Engineer: The target is an SRPBCC domain-containing protein from Staphylococcus: MEVKYLKGEQGITQNVIQHIDATTDQVFPYLSTTEGIQQWFPQLSFKDQEVGGTVVFNMEDTRQEMEITHYEPNKVVGFTWDKGTVKFVLAEIQGATQITLEEHLPHEFPHIAADFTGWQFHMKSIQQLVEKGSPLDQQNYNFDEVTNEIKNQLDL

The starting design is a 68-residue minibinder: MEEERSEDEEEEERRELFFDAYILQLKIQSRKGGDEEGYKLLELMLKNGSNPEIARRIAEEVTEALDR

Computed backbone of the complex, before any changes:
């Protein structure tokens, strides 16, 4: 897994690049359907599967609605994330998938490094889920160490 | 006065606090042995999501707890 950061005037972007030993049509349903996404991110669901449609984020008795910003079957899915965005781009390379998560967060987003850490964990969890049938256990991921490394690298 | 928050500003505050609670949840779930204080703060944040002023004050406590 490779991660690249870009600090700009509007906010900070991370690009998380991962390899998955499966085809794009095998990977895409894990990112674009309720049944798929809930295997690694249980709180999310899709009301729609088109640009301008809705992804729902539920926590206990509260929820937030996010707008689908990008949708191309087997190629791209993205949605709003607070005032930022997340977008998955799939490319088929020699019968496997290169998946790139592009996450952009505005500077005022609280705890940018922690949110970046969460999505890096999700990217590892997606790979394990698709290749081995189960998501990564969060207790096996050193969340605080990764967050501190990101804070130091981005001066946060 | 003229500094009363609009519905859009209240919705934005609720969204920000919702994402704060999500971040807290991620940190708590990754810690071995749990974080009982963190779970209590998370519960308070979610219960007060409809009252932005109370939820904002709790979020400040969460931020301090997360950064220790």
């Amino acid at each position: 897994m490779e991660v690249k950061y870009l600090k700009g005037e509007q906010g900070i972007t991370q690009n998380v690049i991962q390899h998955i030993d499966a085809t794009t049509d095998q990977v895409f349903p894990y990112l674009s359907t309720t049944e798929g996404i809930q295997q690694w991110f249980p709180q999310l669901s899709f009301k729609d599967q088109e640009v301008g449609g809705t992804v729902v984020f539920n926590m206990e008795d509260t929820r937030q609605e996010m707008e689908i910003t990008h949708y191309e079957p087997n190629k791209v899915v993205g949605f709003t994330w607070d005032k930022g965005t997340v977008k998955f781009v799939l490319a088929e390379i020699q019968g496997a998938t290169q998946i790139t998560l592009e996450e952009h967060l505005p500077h005022e987003f609280p705890h940018i490094a922690a949110d970046f850490t969460g999505w890096q964990f999700h990217m590892k969890s997606i790979q394990q889920l698709v290749e081995k049938g189960s998501p990564l256990d969060q207790q096996n991921y050193n969340f605080d160490e990764v967050t501190n490394e990101i804070k130091n690298q981005l001066d946060l | 006065m003229e500094e009363e928050r609009s519905e859009d500003e209240e919705e934005e505050e609720r969204r920000e606090l919702f994402f704060d609670a999500y971040i807290l949840q991620l940190k708590i779930q990754s810690r071995k042995g749990g974080d009982e204080e963190g779970y209590k703060l998370l519960e308070l944040m979610l219960k007060n999501g409809s009252n932005p002023e109370i939820a904002r004050r709790i979020a400040e406590e969460v931020t301090e707890a997360l950064d220790r």

Where do they meet?

Analyst: Mostly along the first of the binder's three helices. Its Phe18, Phe19 and Tyr22 cover a hydrophobic patch formed by target Phe41, Phe57, Met59 and Trp81. One end of that helix pairs charges with target Asp82 and Lys83, and the other lies by target Phe143 and Asp144. Every structure and outcome here is a computed view of the interface, not a laboratory measurement. Each step is compared with the parent, the best design so far.

Engineer: We begin with Leu42→Phe, in binder helix 2, where the leucine has no steady target contact. What is the predicted binding consequence?

Analyst: Decline, and a large one. The binder can no longer be placed reliably. The contacts don't explain this, though a bulkier ring might disturb the binder's own packing.

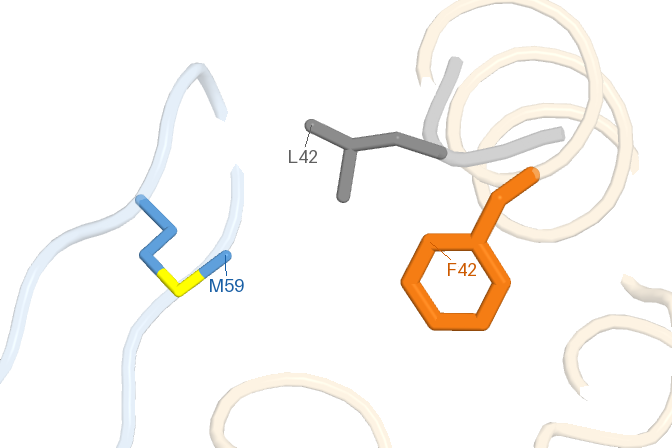
Leu42→Phe is overlaid on the parent's pose near target Met59, with the old side chain gray, the new one orange and the target blue. In every panel, a dashed line is a polar contact in that particular model; the description keeps to bonds found in a majority of the models.

Engineer: Binder Glu12 forms a salt bridge with target Lys83, and Lys27 rests on target Phe143. What does Glu12→Ser + Lys27→Val do to predicted affinity?

Analyst: Lowers it. Valine still meets target Phe143, but serine only grazes target Lys83. The pose shifts, and binder Arg15 loses its bridge to target Asp82. Losing both charge pairs is a plausible cause, though neither substitution is isolated.

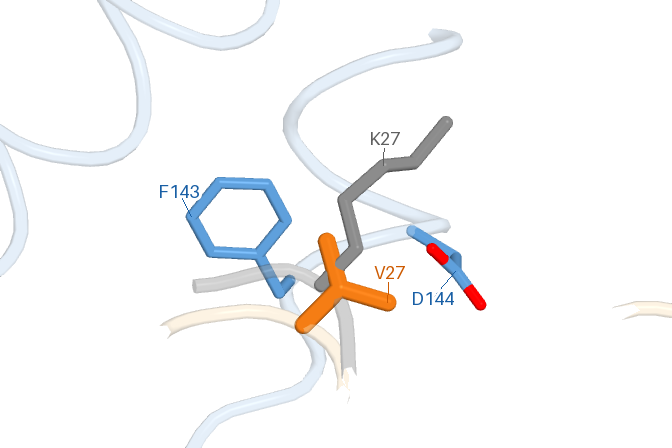
Lys27→Val is shown with target Phe143 and Asp144.

Engineer: Binder Tyr22 sits in the hydrophobic patch and hydrogen-bonds to target His122, while Gln29 touches target Gln138. In which direction does Tyr22→Phe + Gln29→Tyr push modelled binding?

Analyst: Sharply downward, leaving no dependable pose. Phenylalanine lacks the hydroxyl that reaches target His122, which may matter, but the added bulk at binder position 29 could also contribute.

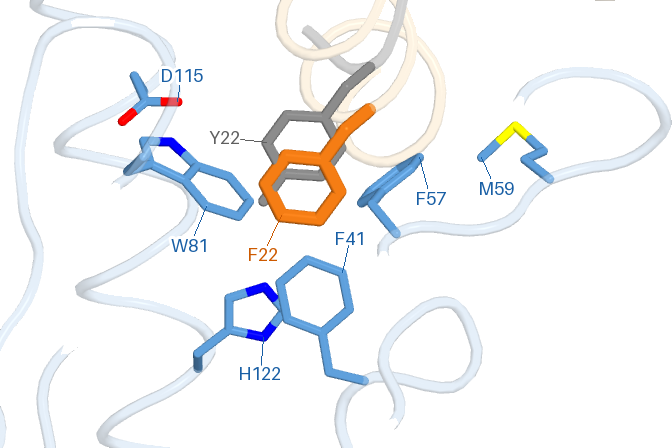
Tyr22→Phe appears among target Phe41, Phe57, Met59, Trp81 and His122.

Engineer: Glu12→Val + Phe19→Leu replaces the partner of target Lys83 and a ring lying against target Phe57, Trp81 and Asp82. What is the expected consequence for binding?

Analyst: A large decline, with the binder's placement uncertain. Giving up a salt bridge and a broad aromatic face together probably leaves this stretch of helix poorly anchored.

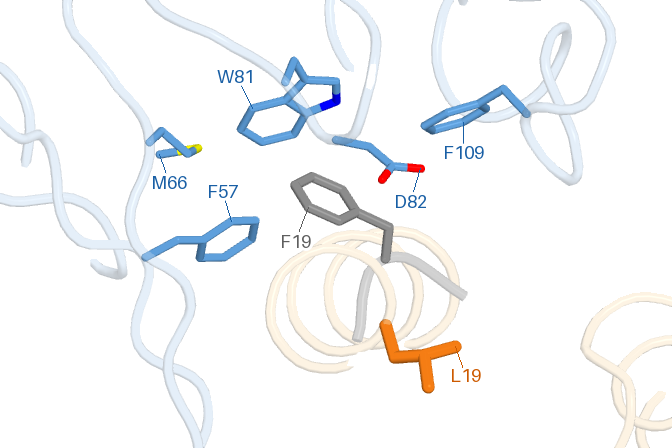
Phe19→Leu is overlaid on the parent's pose beside target Phe57, Trp81, Asp82 and Phe109.

Engineer: Glu12→Arg + Tyr22→His changes the residues bonded to target Lys83 and His122. What does that do to computed affinity?

Analyst: Lowers it greatly, and no trustworthy pose emerges. Arginine would put a positive charge by target Lys83, while histidine is shorter than tyrosine and more polar. Either could be responsible.

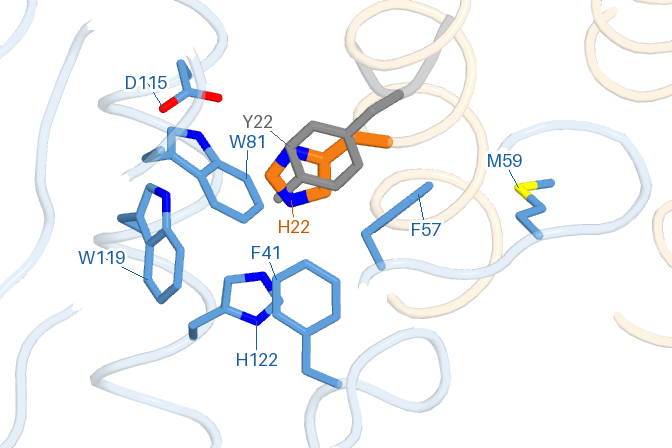
Tyr22→His is shown with target Phe41, Phe57, Trp81 and His122.

Engineer: Next is Glu11→Asp + Arg14→Tyr + Arg15→Lys + Leu26→Gln. In the binder, Glu11 has no steady partner, Arg14 brushes target Gln64, Arg15 bridges to target Asp82, and Leu26 lies on target Phe143. Which way does predicted binding move?

Analyst: Downward. Binder Tyr14 gains target Thr62 and Gln26 keeps target Phe143, but Lys15 touches only target Gln64. The lost salt bridge and a polar amide against an aromatic ring are both plausible costs.

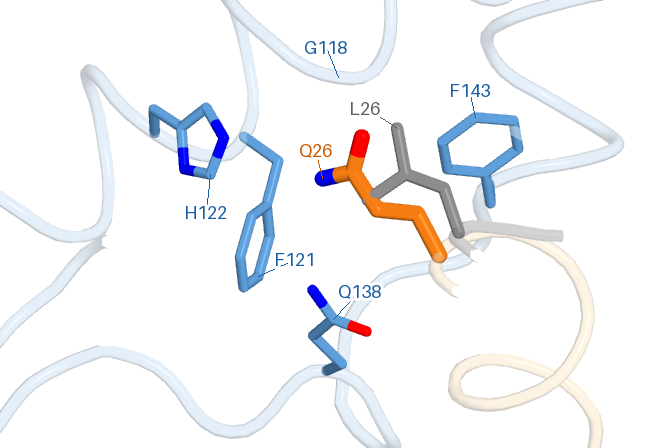
Leu26→Gln is shown with target Gly118, Phe121, Gln138 and Phe143.

Engineer: Binder Arg15 and Asp67 bridge to target Asp82 and Lys151, respectively. Binder Phe18 covers the strands around target Met59, and Asp20 touches target Pro110. Sum up the predicted effect of Arg15→Asn + Phe18→His + Asp20→Glu + Asp67→Arg.

Analyst: A steep decline, without a pose firm enough to read contacts from. Removing two charge pairs while making a central ring polar may explain it, but the blame can't be divided.

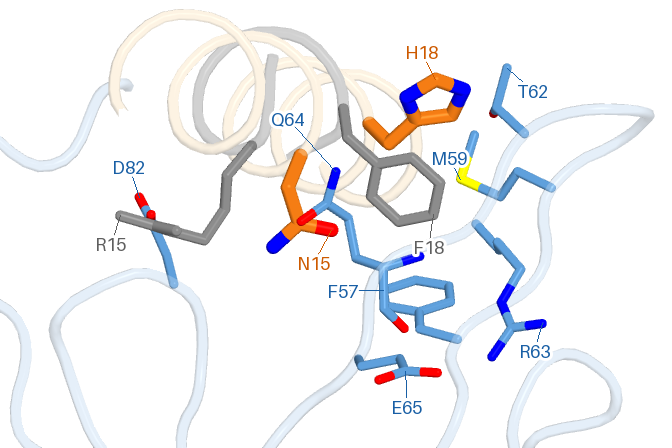
Phe18→His and Arg15→Asn are overlaid on the parent's pose near target Phe57, Met59, Gln64 and Asp82.

Engineer: Binder Glu16 only skims target Asp82. What does Glu16→Arg do to modelled affinity?

Analyst: Raises it, so this variant becomes the parent. Arginine makes no steady contact, and binder Glu12 loses some packing with target Lys83, so direct contacts don't explain the gain. Replacing a negative charge near target Asp82 may relieve repulsion.

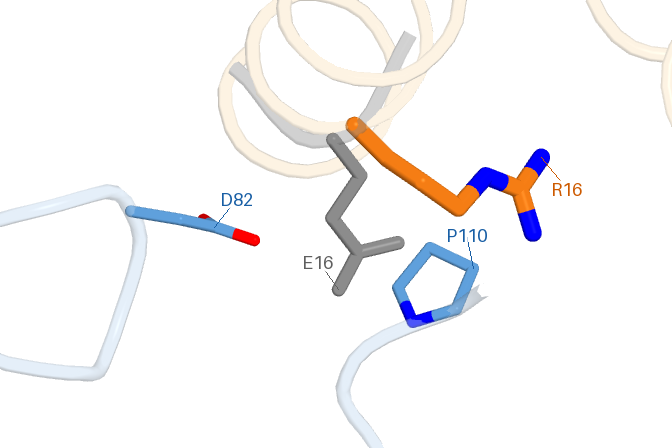
Glu16→Arg is shown near target Asp82 and Pro110.

Engineer: Binder Gly49, in a loop, has no steady partner, and Thr63, in helix 3, grazes target His111. Where does Gly49→Leu + Thr63→Gln push predicted binding?

Analyst: Upward, and both are carried forward. Binder Leu49 reaches target Thr62, while Gln63 has no steady contact. Binder Gln29 gains a hydrogen bond to target Gln138, although Lys27 loses a bridge to target Asp144 and Glu43 now sits near the like charge of target Glu60. The leucine's added packing is a likely contributor, but it isn't isolated.

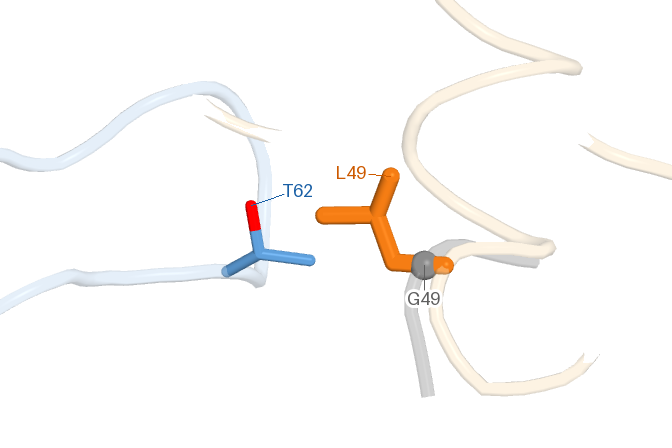
Gly49→Leu is shown beside target Thr62.

Engineer: Binder Ile23 lies against target His111, Ala114 and Asp115, and Gln25 hydrogen-bonds to target Gln43. Briefly, what is the computed consequence of Ile23→Met + Gln25→Asn?

Analyst: A large decline. Methionine loses target His111, and asparagine, one carbon shorter than glutamine, hardly reaches target Gln43. Branched shape may matter at the first position and reach at the second.

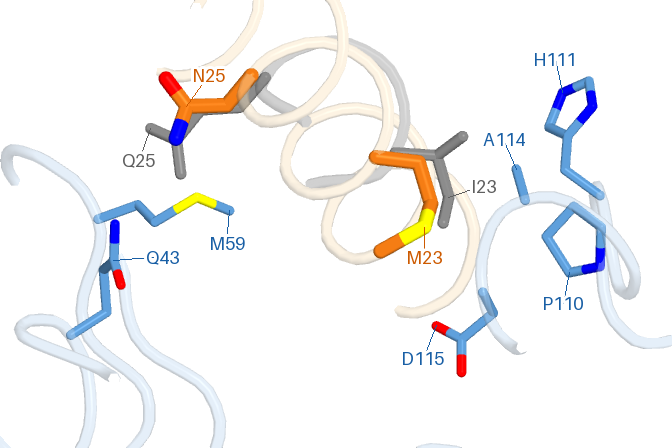
Ile23→Met and Gln25→Asn appear with target Gln43, His111, Ala114 and Asp115.

Engineer: Tyr22→Phe + Lys32→Arg changes the partner of target His122 again, along with a loop lysine that brushes target Gln139. What happens to expected affinity?

Analyst: It falls sharply. Phenylalanine retains the hydrophobic contacts but loses the hydrogen bond, and arginine finds no steady partner. Both variants carrying Tyr22→Phe fare badly, which points to the hydroxyl, though each includes another substitution.

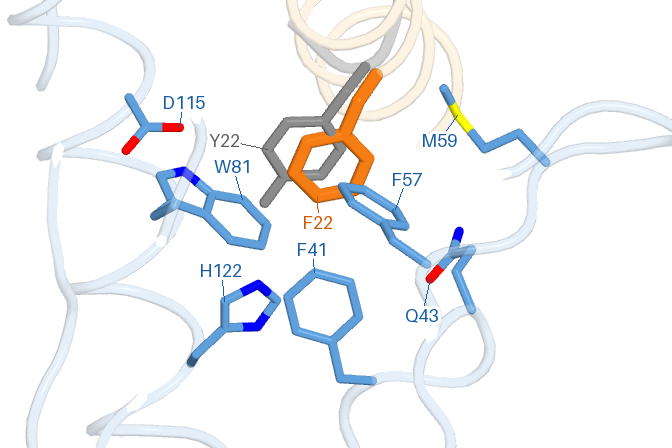
Tyr22→Phe is drawn with target Phe41, Phe57, Met59, Trp81 and His122.

Engineer: Binder Ser6, in the opening loop, makes no steady target contact. In which direction does Ser6→Thr push modelled binding?

Analyst: Nowhere; it stays about level, and the parent is kept. Threonine is equally unengaged, so its extra methyl probably has nothing on the target to meet.

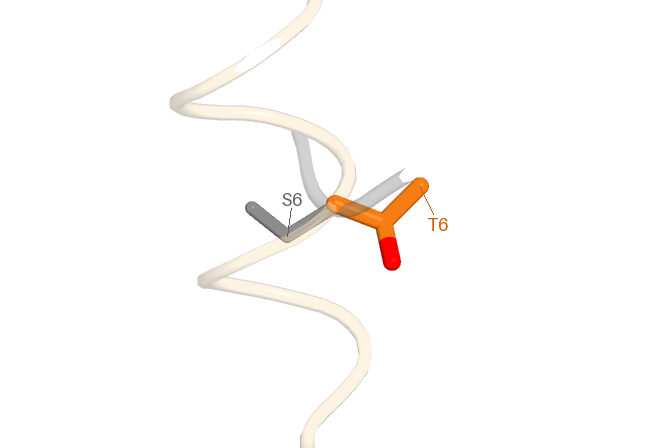
Ser6→Thr is shown with no target residue close enough to draw.

Engineer: Binder Asp20 touches target Pro110, Leu26 and Lys27 lie on target Phe143, and Glu43 sits near target Glu60. Give me a verdict on the predicted effect of Asp20→Glu + Leu26→Met + Lys27→Arg + Glu43→Arg.

Analyst: Improvement. All four enter the parent. The binder's longer Glu20 hydrogen-bonds to target His111. Its Met26 keeps target Phe143, adds target Gly118 and makes a backbone hydrogen bond with target Gln138. Its Arg27 bridges to target Asp144, and Arg43 rests against target Glu60, removing a like-charge pairing.

Nearby, binder Arg16 now meets target Pro110, Ile23 trades target Ala114 for Phe109, and binder Gln29 loses its hydrogen bond. Better reach and charge matching probably both help, but no single substitution can take the credit.

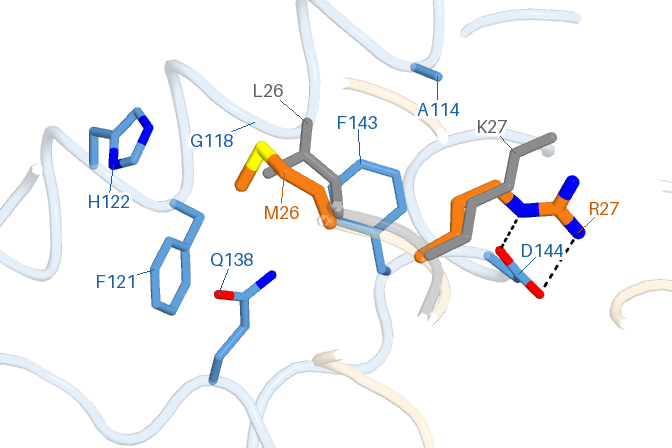
Leu26→Met and Lys27→Arg appear with target Gly118, Gln138, Phe143 and Asp144.

Engineer: Now Arg16→Glu + Ile23→Ser + Arg31→Lys + Gly34→Pro. Binder Arg16 touches target Pro110, and Ile23 fits against target Phe109, His111 and Asp115. In the binder's loop, Arg31 bridges to target Asp144 and Gly34 skims target Gln139. What does this do to computed affinity?

Analyst: Lowers it. Lysine preserves the bridge, but glutamate and serine make only glancing contacts, and proline makes no steady one. Lost isoleucine packing and an acid back near target Asp82 are likely costs, the latter agreeing with the earlier Glu16→Arg result.

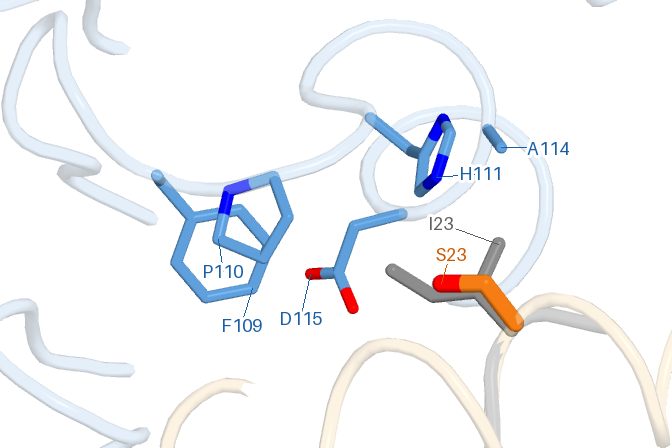
Ile23→Ser is shown with target Phe109, His111, Ala114 and Asp115.

Engineer: Binder Phe18 contacts target Phe57, Met59, Thr62, Arg63 and Gln64. Which way does Phe18→Trp push predicted binding?

Analyst: Downward. Tryptophan keeps those contacts, adds target Asn58 and hydrogen-bonds to target Thr62, but binder Leu49 loses its hold on that threonine. The larger ring may crowd its neighbour, so extra contacts need not mean a better fit.

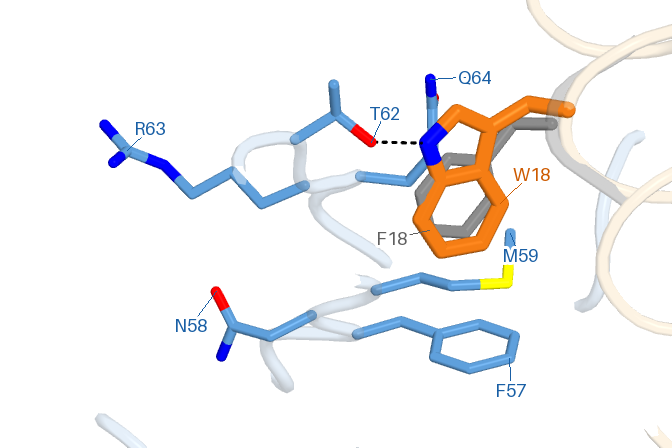
Phe18→Trp appears with target Phe57, Asn58, Met59 and Thr62.

Engineer: Neither binder Ser6 nor Val62, in helix 3, steadily touches the target. What is the modelled consequence of Ser6→Thr + Val62→Ala?

Analyst: None to speak of, so the parent stays. Neither replacement engages the target, which probably explains it. Binder Ile23 slips off target Asp115 without evident cost.

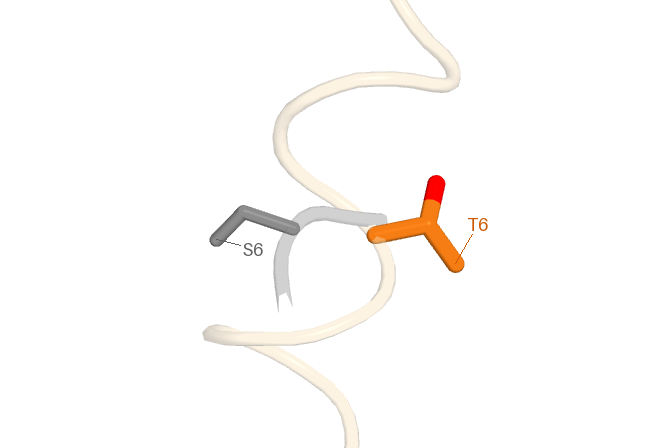
Ser6→Thr appears without any target residue in drawing range.

Engineer: Binder Phe19 lies against target Phe57, Trp81, Asp82 and Phe109, and binder Leu46, in helix 2, against target Met59 and Glu60. What does Phe19→Leu + Leu46→Phe do to expected affinity?

Analyst: Lowers it. Binder Phe46 keeps the same partners, but Leu19 no longer reaches target Phe57. Binder Arg15 also loses its bridge to target Asp82, and Ile23 loses target Phe109. Leucine may be too small to fill the ring's place.

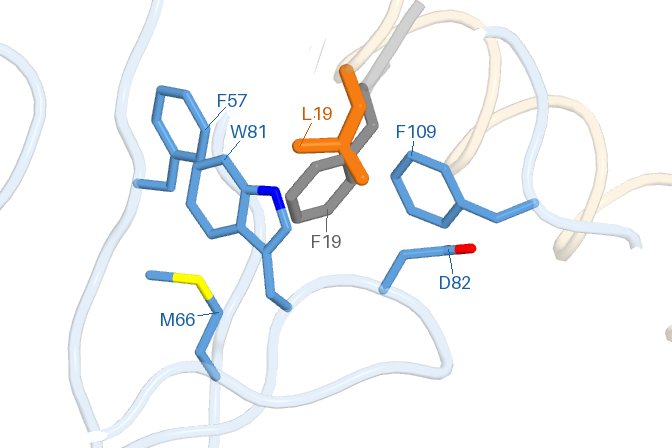
Phe19→Leu is shown among target Phe57, Trp81, Asp82 and Phe109.

Engineer: Take Glu11→Leu + Arg16→Trp + Phe19→Lys + Ser30→Gln. Binder Glu11 grazes target Gln64, Arg16 touches target Pro110, Phe19 occupies that same aromatic site, and Ser30 hydrogen-bonds to target Gln138. Where does computed binding go?

Analyst: Far downward. Leucine has no steady partner, tryptophan keeps target Pro110, and glutamine touches target Gln138 and Phe143 without the hydrogen bond. Lysine loses target Phe57, and binder Ile23 leaves target Phe109 and His111. Burying a charge in a hydrophobic site is a likely penalty, though the other substitutions may add to it.

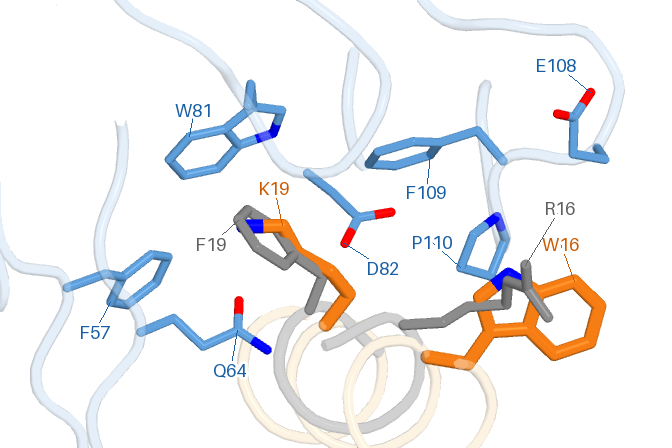
Phe19→Lys and Arg16→Trp appear with target Phe57, Trp81, Phe109 and Pro110.

Engineer: Binder Glu3, in the opening loop, has no steady target partner. What is the predicted consequence of Glu3→Ala?

Analyst: None, essentially, and the parent stands. Alanine is also away from the interface. The backbone hydrogen bond between binder Met26 and target Gln138 disappears, suggesting that it contributes little.

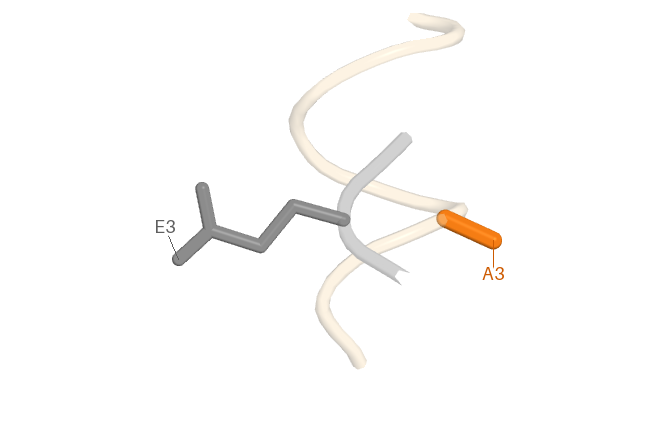
Glu3→Ala is shown with the parent overlaid on the new pose and no target residue near enough to draw.

Engineer: Which design comes out best overall?

Analyst: The one carrying Glu16→Arg + Asp20→Glu + Leu26→Met + Lys27→Arg + Glu43→Arg + Gly49→Leu + Thr63→Gln. It is predicted to bind far better than the start, with a confidently modelled interface. Its sequence is: MEEERSEDEEEEERRRLFFEAYILQMRIQSRKGGDEEGYKLLRLMLKNLSNPEIARRIAEEVQEALDR

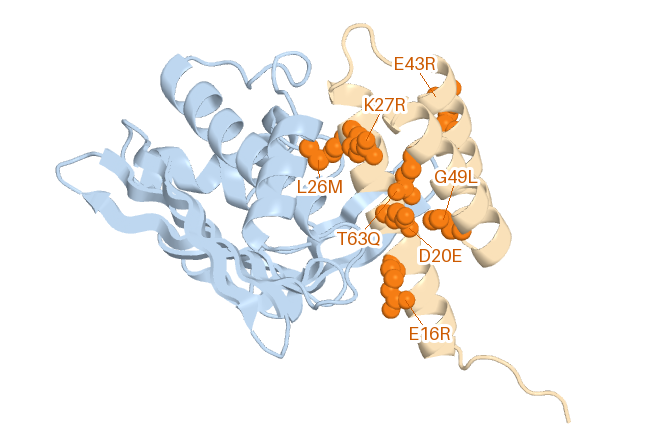
The whole final complex shows the target in pale blue and the binder in pale orange, with side chains that differ from the start as orange spheres.

Engineer: So what does this target want from a binder?

Analyst: The predictions favor a helix presenting Phe18, Phe19 and Tyr22 to the patch around target Phe57, Met59 and Trp81, with the tyrosine hydroxyl reaching target His122. Beside them, they favor a branched, hydrophobic Ile23, a Gln25 long enough to reach target Gln43, and a nonpolar Met26 against target Phe143.

Around that core, they favor matched charges: binder Glu12 by target Lys83, Arg15 by target Asp82, Arg27 and Arg31 by target Asp144, and Arg43 by target Glu60. Binder Glu20 reaching target His111 and binder Leu49 on target Thr62 extend the interface. Arginine in place of glutamate at binder position 16 is the only gain traced to one substitution; most other preferences are inferred from grouped changes.

The substitutions at binder positions 3, 6 and 62 make little predicted difference, but lack of contact is no guarantee of tolerance, as Leu42→Phe shows. The predictions disfavor enlarging binder Phe18, and they go against variants that shrink the aromatic core or make it polar, drop the Tyr22 hydroxyl, break the flanking salt bridges, or put acids beside the target's acids.